# Substitutions in a minibinder against a Parabacteroides lipocalin-like protein

The binder covered a surface of β-strands and adjoining loops on a lipocalin-like domain-containing protein from Parabacteroides, where aromatic and aliphatic side chains lay alongside charged ones. All structures and binding effects described here were computed, not measured.

Target sequence: MFGKWQLQKVEASGNVQNVDTVYFNFEHSLFMYQVYVTEIDSFRHQYGYNTLEGEKTLLLELENDPRPISKFLPYTDWNSSKQTYTIDKLESKQLILSREGKTYTFRKF

Starting binder, 74 residues: MKKIFLVSVPKKDKEKFRELLEELKKENDGFEYVFSAEDPENKNVLVEVSVDGSDIDKDAFKISDNTIVLEFEV

Predicted complex (target, then binder):
Amino acid sequence: MFGKWQLQKVEASGNVQNVDTVYFNFEHSLFMYQVYVTEIDSFRHQYGYNTLEGEKTLLLELENDPRPISKFLPYTDWNSSKQTYTIDKLESKQLILSREGKTYTFRKF
Amino acid sequence: MKKIFLVSVPKKDKEKFRELLEELKKENDGFEYVFSAEDPENKNVLVEVSVDGSDIDKDAFKISDNTIVLEFEV
Repeated sequence: MFGKWQLQKVEASGNVQNVDTVYFNFEHSLFMYQVYVTEIDSFRHQYGYNTLEGEKTLLLELENDPRPISKFLPYTDWNSSKQTYTIDKLESKQLILSREGKTYTFRKF
Repeated sequence: MKKIFLVSVPKKDKEKFRELLEELKKENDGFEYVFSAEDPENKNVLVEVSVDGSDIDKDAFKISDNTIVLEFEV
């Protein structure tokens, strides 16, 4: 999972939303959620940890200090500092995650 | 060009790493850093390093095998 992954689409209930502004970055235990905000032509980011539980459960956590997570969450579809995904596919150039009936397809960046 | 490094450092090495960061800050304009709050259950602390206008790479932050560095552009 090492490296930078760019979100390409989110699928839910037969609907497809194309997205190209969201990046997940992984390095060992580290995780970075990065969003390009087109309205201000700038990135916003929050960092924390990734943990693999079992073979297919990815636990992501964002730190609330020193940067308050409340200022970052509005750029995401997260409602808290922690989120759990199922790893549906992990290949050299494609990562597919799912949670709560949504499927997130990433490409290696 | 601005870069962000997220560095995980063992707690026992925190002060040694702070000394390294202060030396780098003296040598490089646009160098900033901030440590996260320590979690008693974690053996490591996180530090965010922001570099603007310098060509520092992630190897500059590796002080031991237990140091993890993530680099990204903003």

Each trial modified the best design so far and was compared with it. Residues belong to the binder unless identified as the target's.

## Trial 1: Phe17Leu + Val74Asn

Phe17, in the helix, had no stable target contact, while the terminal Val74 rested against target Phe43. Following these substitutions, the complex showed essentially unchanged predicted binding, and they were not kept. Asn74 still met target Phe43, suggesting that this position tolerated a polar side chain.

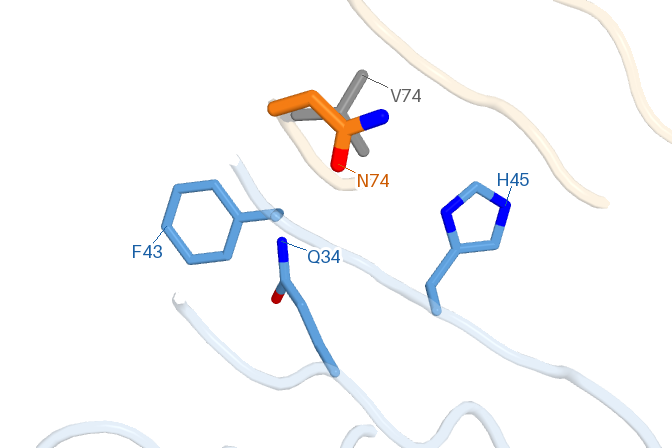
Val74Asn with target Gln34, Phe43 and His45, showing the old side chain in gray, the new in orange and target residues in blue. Throughout, dashed lines are the polar contacts of just the one model drawn; some don't hold up in repeat predictions, and the text doesn't count them.

## Trial 2: Asp39Asn

Loop residue Asp39 made no persistent contact with the target. Its replacement made the binder bind no differently in the model and was set aside. Asn39 also lacked a partner, so the charge probably mattered little here.

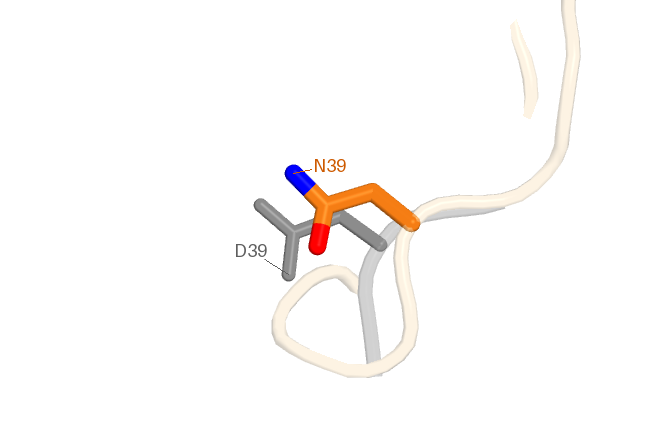
Asp39Asn, with no target residue near enough to draw.

## Trial 3: Ser36Gly

Loop residue Ser36 grazed target Asp65 and Pro66. For Ser36Gly, predicted binding was steady, and serine stayed. Glycine made the same marginal contacts.

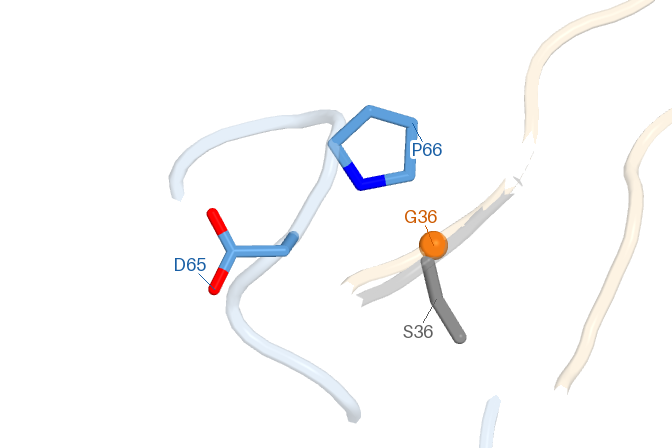
Ser36Gly with target Asp65 and Pro66.

## Trial 4: Asn44Thr

Asn44, in strand 3, had no lasting target contact. Relative to the best design so far, Asn44Thr seemed to leave modelled complex formation unaffected and was not adopted. Thr44 found no partner either, although Ser36 gained a hydrogen bond to the backbone of target Asp65.

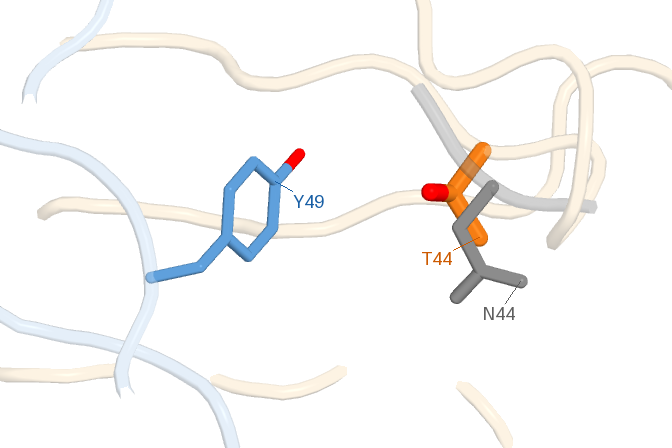
Asn44Thr with target Tyr49.

## Trial 5: Ala37Met + Leu46Ile

Loop residue Ala37 touched target Asp65 and hydrogen-bonded to it through the backbone. Leu46, in strand 3, lay against target Tyr47 and Tyr49. The variant showed reduced predicted binding and was discarded. It could not be placed reliably on the target. Methionine may have crowded the loop, or β-branched isoleucine may have fitted the tyrosines poorly.

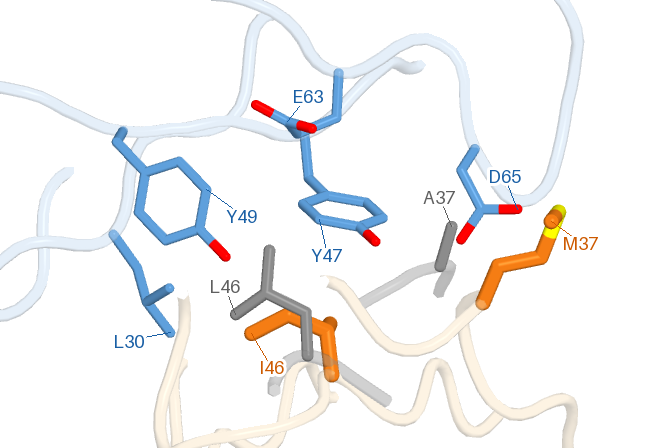
Leu46Ile and Ala37Met with target Leu30, Tyr47, Tyr49, Glu63 and Asp65.

## Trial 6: Asn42Arg + Phe72Tyr + Val74Asn

Loop residue Asn42 skimmed target Tyr49. Phe72, in strand 4, contacted target Met32 and His45, and Val74 met target Phe43. Following these substitutions, the complex showed greatly improved predicted binding, and all were carried forward.

Arg42 lay against target Tyr49 and formed a salt bridge with target Glu61, while Asn44 gained a hydrogen bond to that tyrosine. Tyr72 preserved the ring's contacts, and Asn74 only brushed target Phe43. Arginine, with a long aliphatic stem and a positive tip, plausibly suited this aromatic and acidic patch, but its contribution was not isolated.

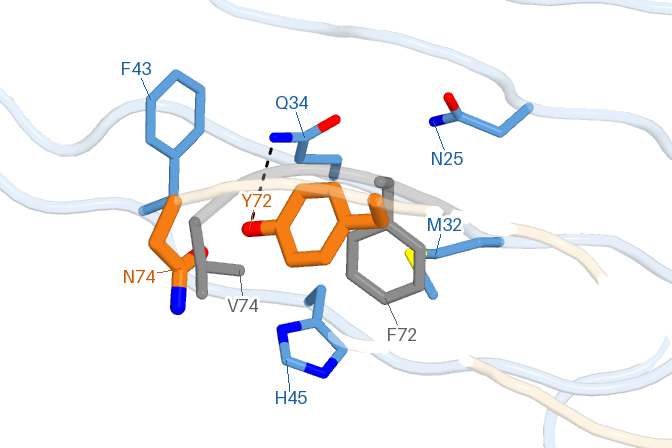
Phe72Tyr and Val74Asn with target Asn25, Met32, Gln34, Phe43 and His45.

## Trial 7: Val34Ala

Val34, in strand 2, leaned on target Pro66. Shortening it left the binder predicted to bind about as well, and valine was retained. Ala34 only grazed target Tyr47 and Pro66, while Ala37 regained its backbone hydrogen bond to target Asp65. The proline contact therefore appeared dispensable.

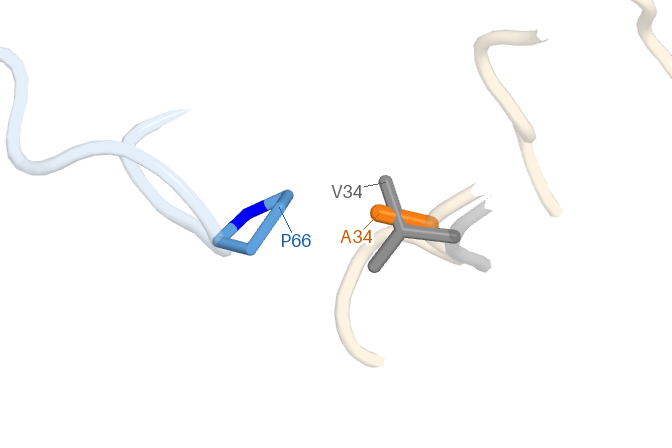
Val34Ala with target Pro66.

## Trial 8: Arg42Val + Glu48Leu + Tyr72Pro

Arg42 engaged target Tyr49 and Glu61, and Tyr72 contacted target Met32 and His45. Glu48, in strand 3, lay against target Tyr47, hydrogen-bonded to target His45 and paired with target Arg67. For this combination, predicted binding was far lower, and it was rejected. No reliable binding geometry emerged. Losing the salt bridges, losing the ring or disrupting strand 4 with proline could each have contributed.

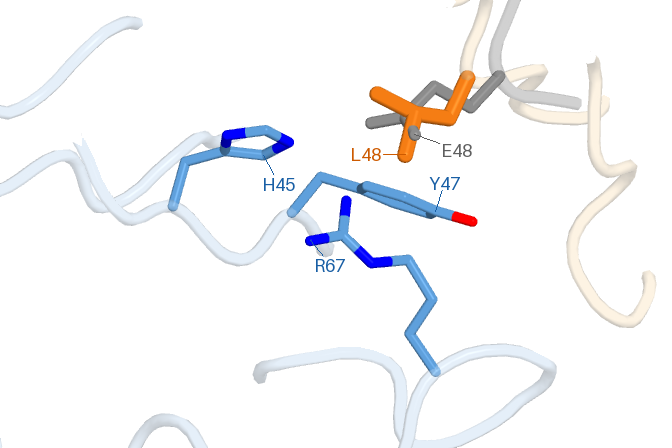
Glu48Leu with target His45, Tyr47 and Arg67.

## Trial 9: Glu48Asp + Tyr72Glu

Glu48 reached target His45, Tyr47 and Arg67, while Tyr72 covered target Met32 and His45. Relative to the best design so far, the pair strongly disfavored modelled complex formation and was dropped. The binder's position on the target was uncertain. Aspartate may have been too short for the polar partners, and glutamate probably made a poor neighbor for methionine.

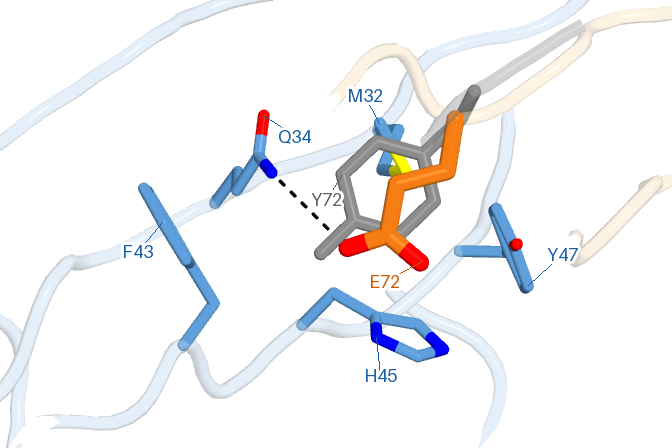
Tyr72Glu with target Met32, Gln34, Phe43, His45 and Tyr47.

## Trial 10: Leu70Met + Glu73Val

Leu70, in strand 4, contacted target Asn25, Phe26, Glu27 and Leu30. Glu73, in the tail, lightly touched target Gln34. The variant showed improved predicted binding and became the best design so far. Met70 extended the contacts to target Phe31, and Val73 formed a backbone hydrogen bond with target Gln34. Flexible methionine may have followed the surface more closely, though either substitution could have been responsible.

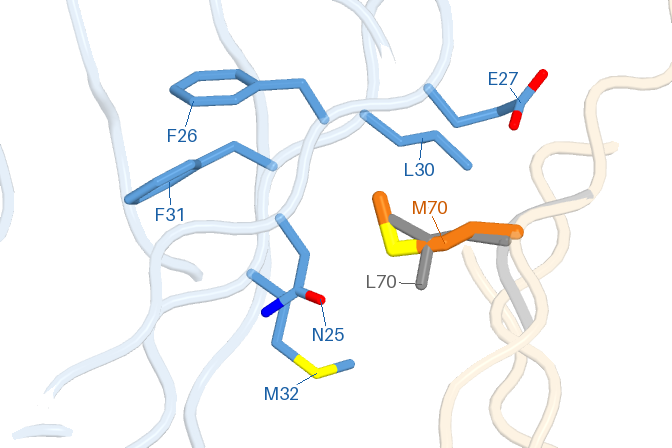
Leu70Met with target Asn25, Phe26, Glu27, Leu30, Phe31 and Met32.

## Trial 11: Ile4Tyr

Ile4, in strand 1, had no stable target contact. Following Ile4Tyr, the complex showed improved predicted binding, and the substitution was kept. Tyr4 also stayed clear of the target. Elsewhere, Ser36 gained a hydrogen bond to target Tyr47, Ala37 and Tyr72 lost hydrogen bonds, and Asp39 approached the similarly charged target Glu61. These mixed shifts did not explain the gain.

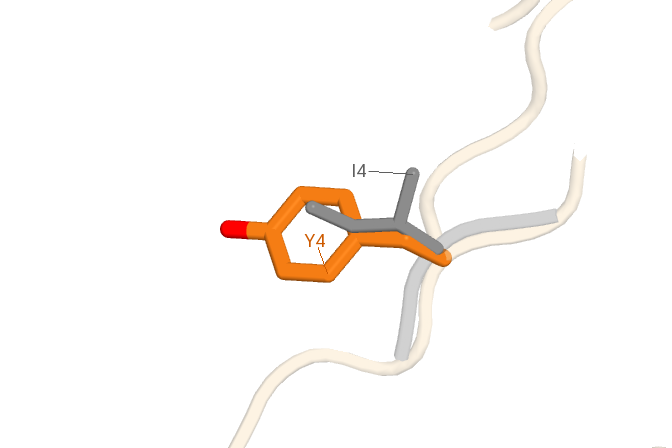
Ile4Tyr, with no target residue within drawing range.

## Trial 12: Arg42Ile + Ile68Leu

Arg42 contacted target Tyr49 and Glu61, while Ile68, in strand 4, sat against target Glu27, His28 and Leu30. The substitutions made the binder bind much worse in the model and were not retained. Ile42 still touched the tyrosine but could not form the salt bridge. Leu68 lost target Glu27, and Met70 lost target Met32. The missing charge was a plausible cause, although altered packing along strand 4 could also have mattered.

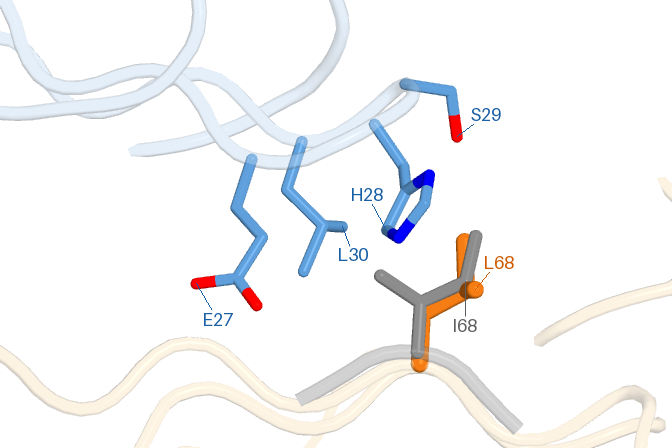
Ile68Leu with target Glu27, His28, Ser29 and Leu30.

## Trial 13: Ser36Thr + Tyr72Phe

Ser36 now hydrogen-bonded to target Tyr47, Glu63 and the Asp65 backbone. Tyr72 contacted target Met32 and His45. For this pair, predicted binding held steady, and neither was adopted. Thr36 simply rested on target Asp65, while Phe72 kept the ring's contacts. Neither the serine's hydrogen bonds nor the tyrosine's hydroxyl seemed essential, though new hydrogen bonds from Ala37, Glu48 and Asn74 may have compensated.

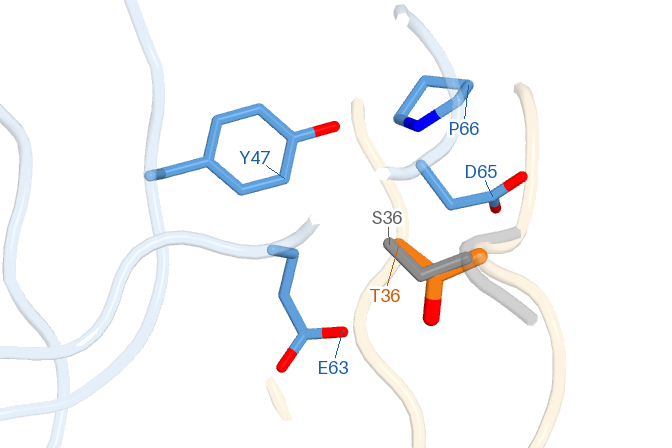
Ser36Thr with target Tyr47, Glu63, Asp65 and Pro66.

## Trial 14: Ser36Gly + Asn44Thr

Ser36 held the same hydrogen bonds, and Asn44 was bonded to target Tyr49. Relative to the best design so far, the pair seemed to favor modelled complex formation and was carried forward.

Gly36 only skimmed target Asp65 and Pro66, Thr44 preserved the tyrosine bond, and Arg42 gained a hydrogen bond to target Thr51. Glycine's flexibility and threonine's preference for strands may have helped position the intervening loop. Each had been neutral in the starting design, so the benefit apparently required their combination or the substitutions acquired since.

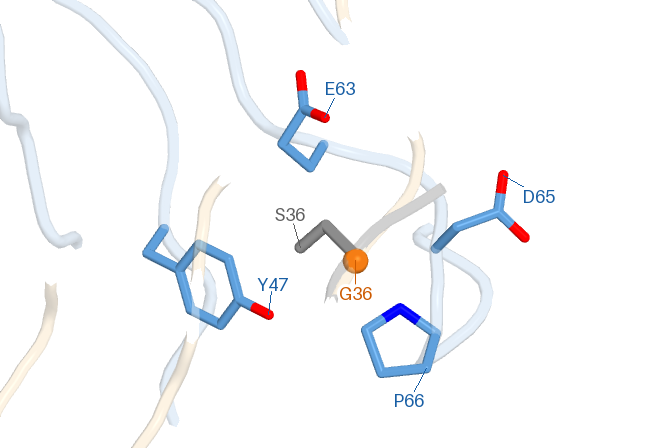
Ser36Gly with target Tyr47, Glu63, Asp65 and Pro66.

## Trial 15: Asp39Glu + Leu46Asn + Val69Ala

Asp39 lay near target Glu61 and Glu63. Leu46 contacted target Leu30, Tyr47, Gly48 and Tyr49, and Val69, in strand 4, grazed target Glu27 and Leu30. The variant showed sharply reduced predicted binding and was discarded.

Asn46 touched target Tyr47 and hydrogen-bonded to target Tyr49, but lost the other contacts, and Arg42 and Thr44 lost hydrogen bonds. Glu39 remained beside acidic residues, and Ala69 only brushed target Glu27. A polar group in the hydrophobic patch was a likely, though unisolated, cause.

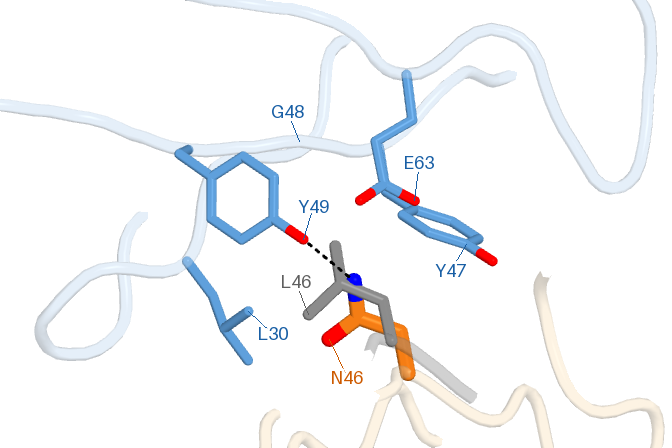
Leu46Asn with target Leu30, Tyr47, Gly48, Tyr49 and Glu63.

## Trial 16: Phe35Tyr + Val69Tyr

Phe35, in strand 2, lightly touched target Pro66, as Val69 did target Glu27 and Leu30. Following these substitutions, the complex showed severely impaired predicted binding, and both were rejected. The tyrosines kept those marginal contacts, but Leu46 lost target Leu30 and Lys58 lost its salt bridge with target Glu27. The effect may have been indirect, through the binder's own packing.

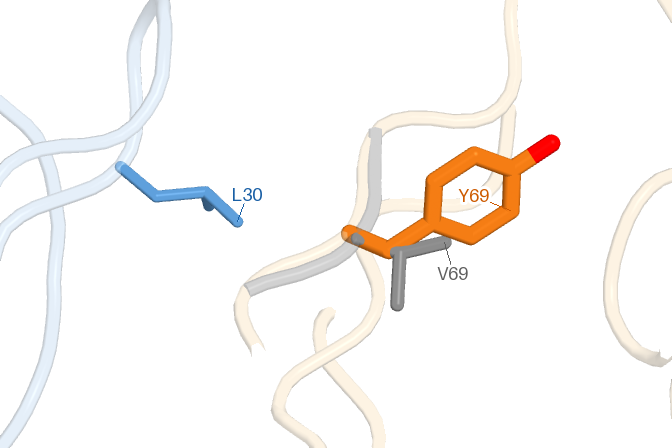
Val69Tyr with target Leu30.

## Trial 17: Asp39Gln + Met70Trp + Val73Ala

Asp39 sat near target Glu61 and Glu63, Met70 spanned target Asn25 to Glu27 and Leu30 to Met32, and Val73 bonded to target Gln34 through its backbone. The substitutions were predicted to make the binder bind far worse and were not kept.

Gln39 relieved the like-charge pairing, but Glu41 approached target Glu61. Trp70 touched the same residues as methionine, while Ala73 lost the backbone bond. Leu6 and Leu46 lost contact with target Met32 and Leu30, respectively, so the bulky indole may have pushed the surfaces apart.

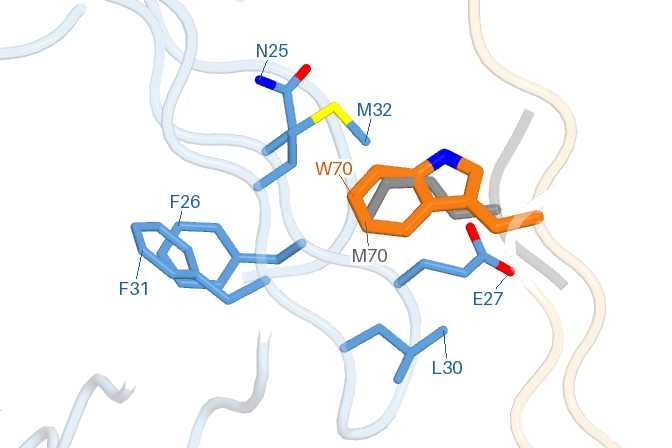
Met70Trp with target Asn25, Phe26, Glu27, Leu30, Phe31 and Met32.

## The final design

The best design overall came from trial 14 and carried Ile4Tyr + Ser36Gly + Asn42Arg + Asn44Thr + Leu70Met + Phe72Tyr + Glu73Val + Val74Asn. Its interface was confidently modelled, and its predicted binding far exceeded that of the starting design.

Final sequence: MKKYFLVSVPKKDKEKFRELLEELKKENDGFEYVFGAEDPERKTVLVEVSVDGSDIDKDAFKISDNTIVMEYVN

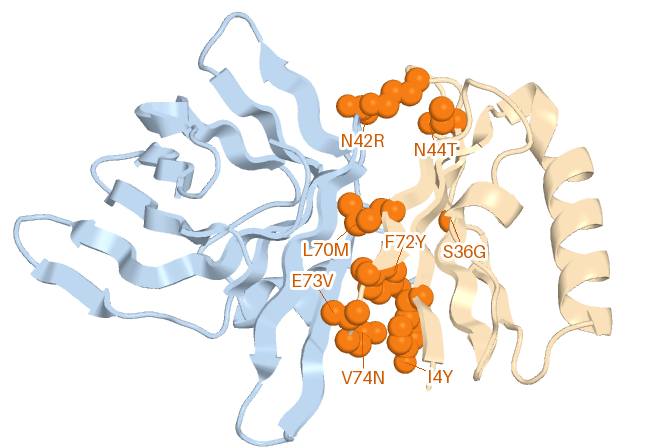
The final complex, with the target in pale blue, the binder in pale orange and side chains differing from the start as orange spheres.

## What the predictions favored

The predictions favored hydrophobic coverage of target Leu30, Met32, Tyr47 and Tyr49, supplied by Leu6, Leu46, Ile68, flexible Met70 and an aromatic ring at position 72. Long, complementary charges flanked this patch: Arg42 for target Glu61, Glu48 for target Arg67 and Lys58 for target Glu27. Thr44 offered a hydrogen bond to target Tyr49, with Gly36 as its favored companion. Tyr4 helped for reasons the contacts did not reveal, while positions 34 and 74 appeared tolerant.

The predictions argued against variants with an aliphatic residue at 42, isoleucine or asparagine at 46, a shortened or uncharged residue at 48, tryptophan at 70, proline or glutamate at 72, or tyrosines at 35 and 69. Each was tested alongside other substitutions, so these warnings applied most securely to the combinations tried.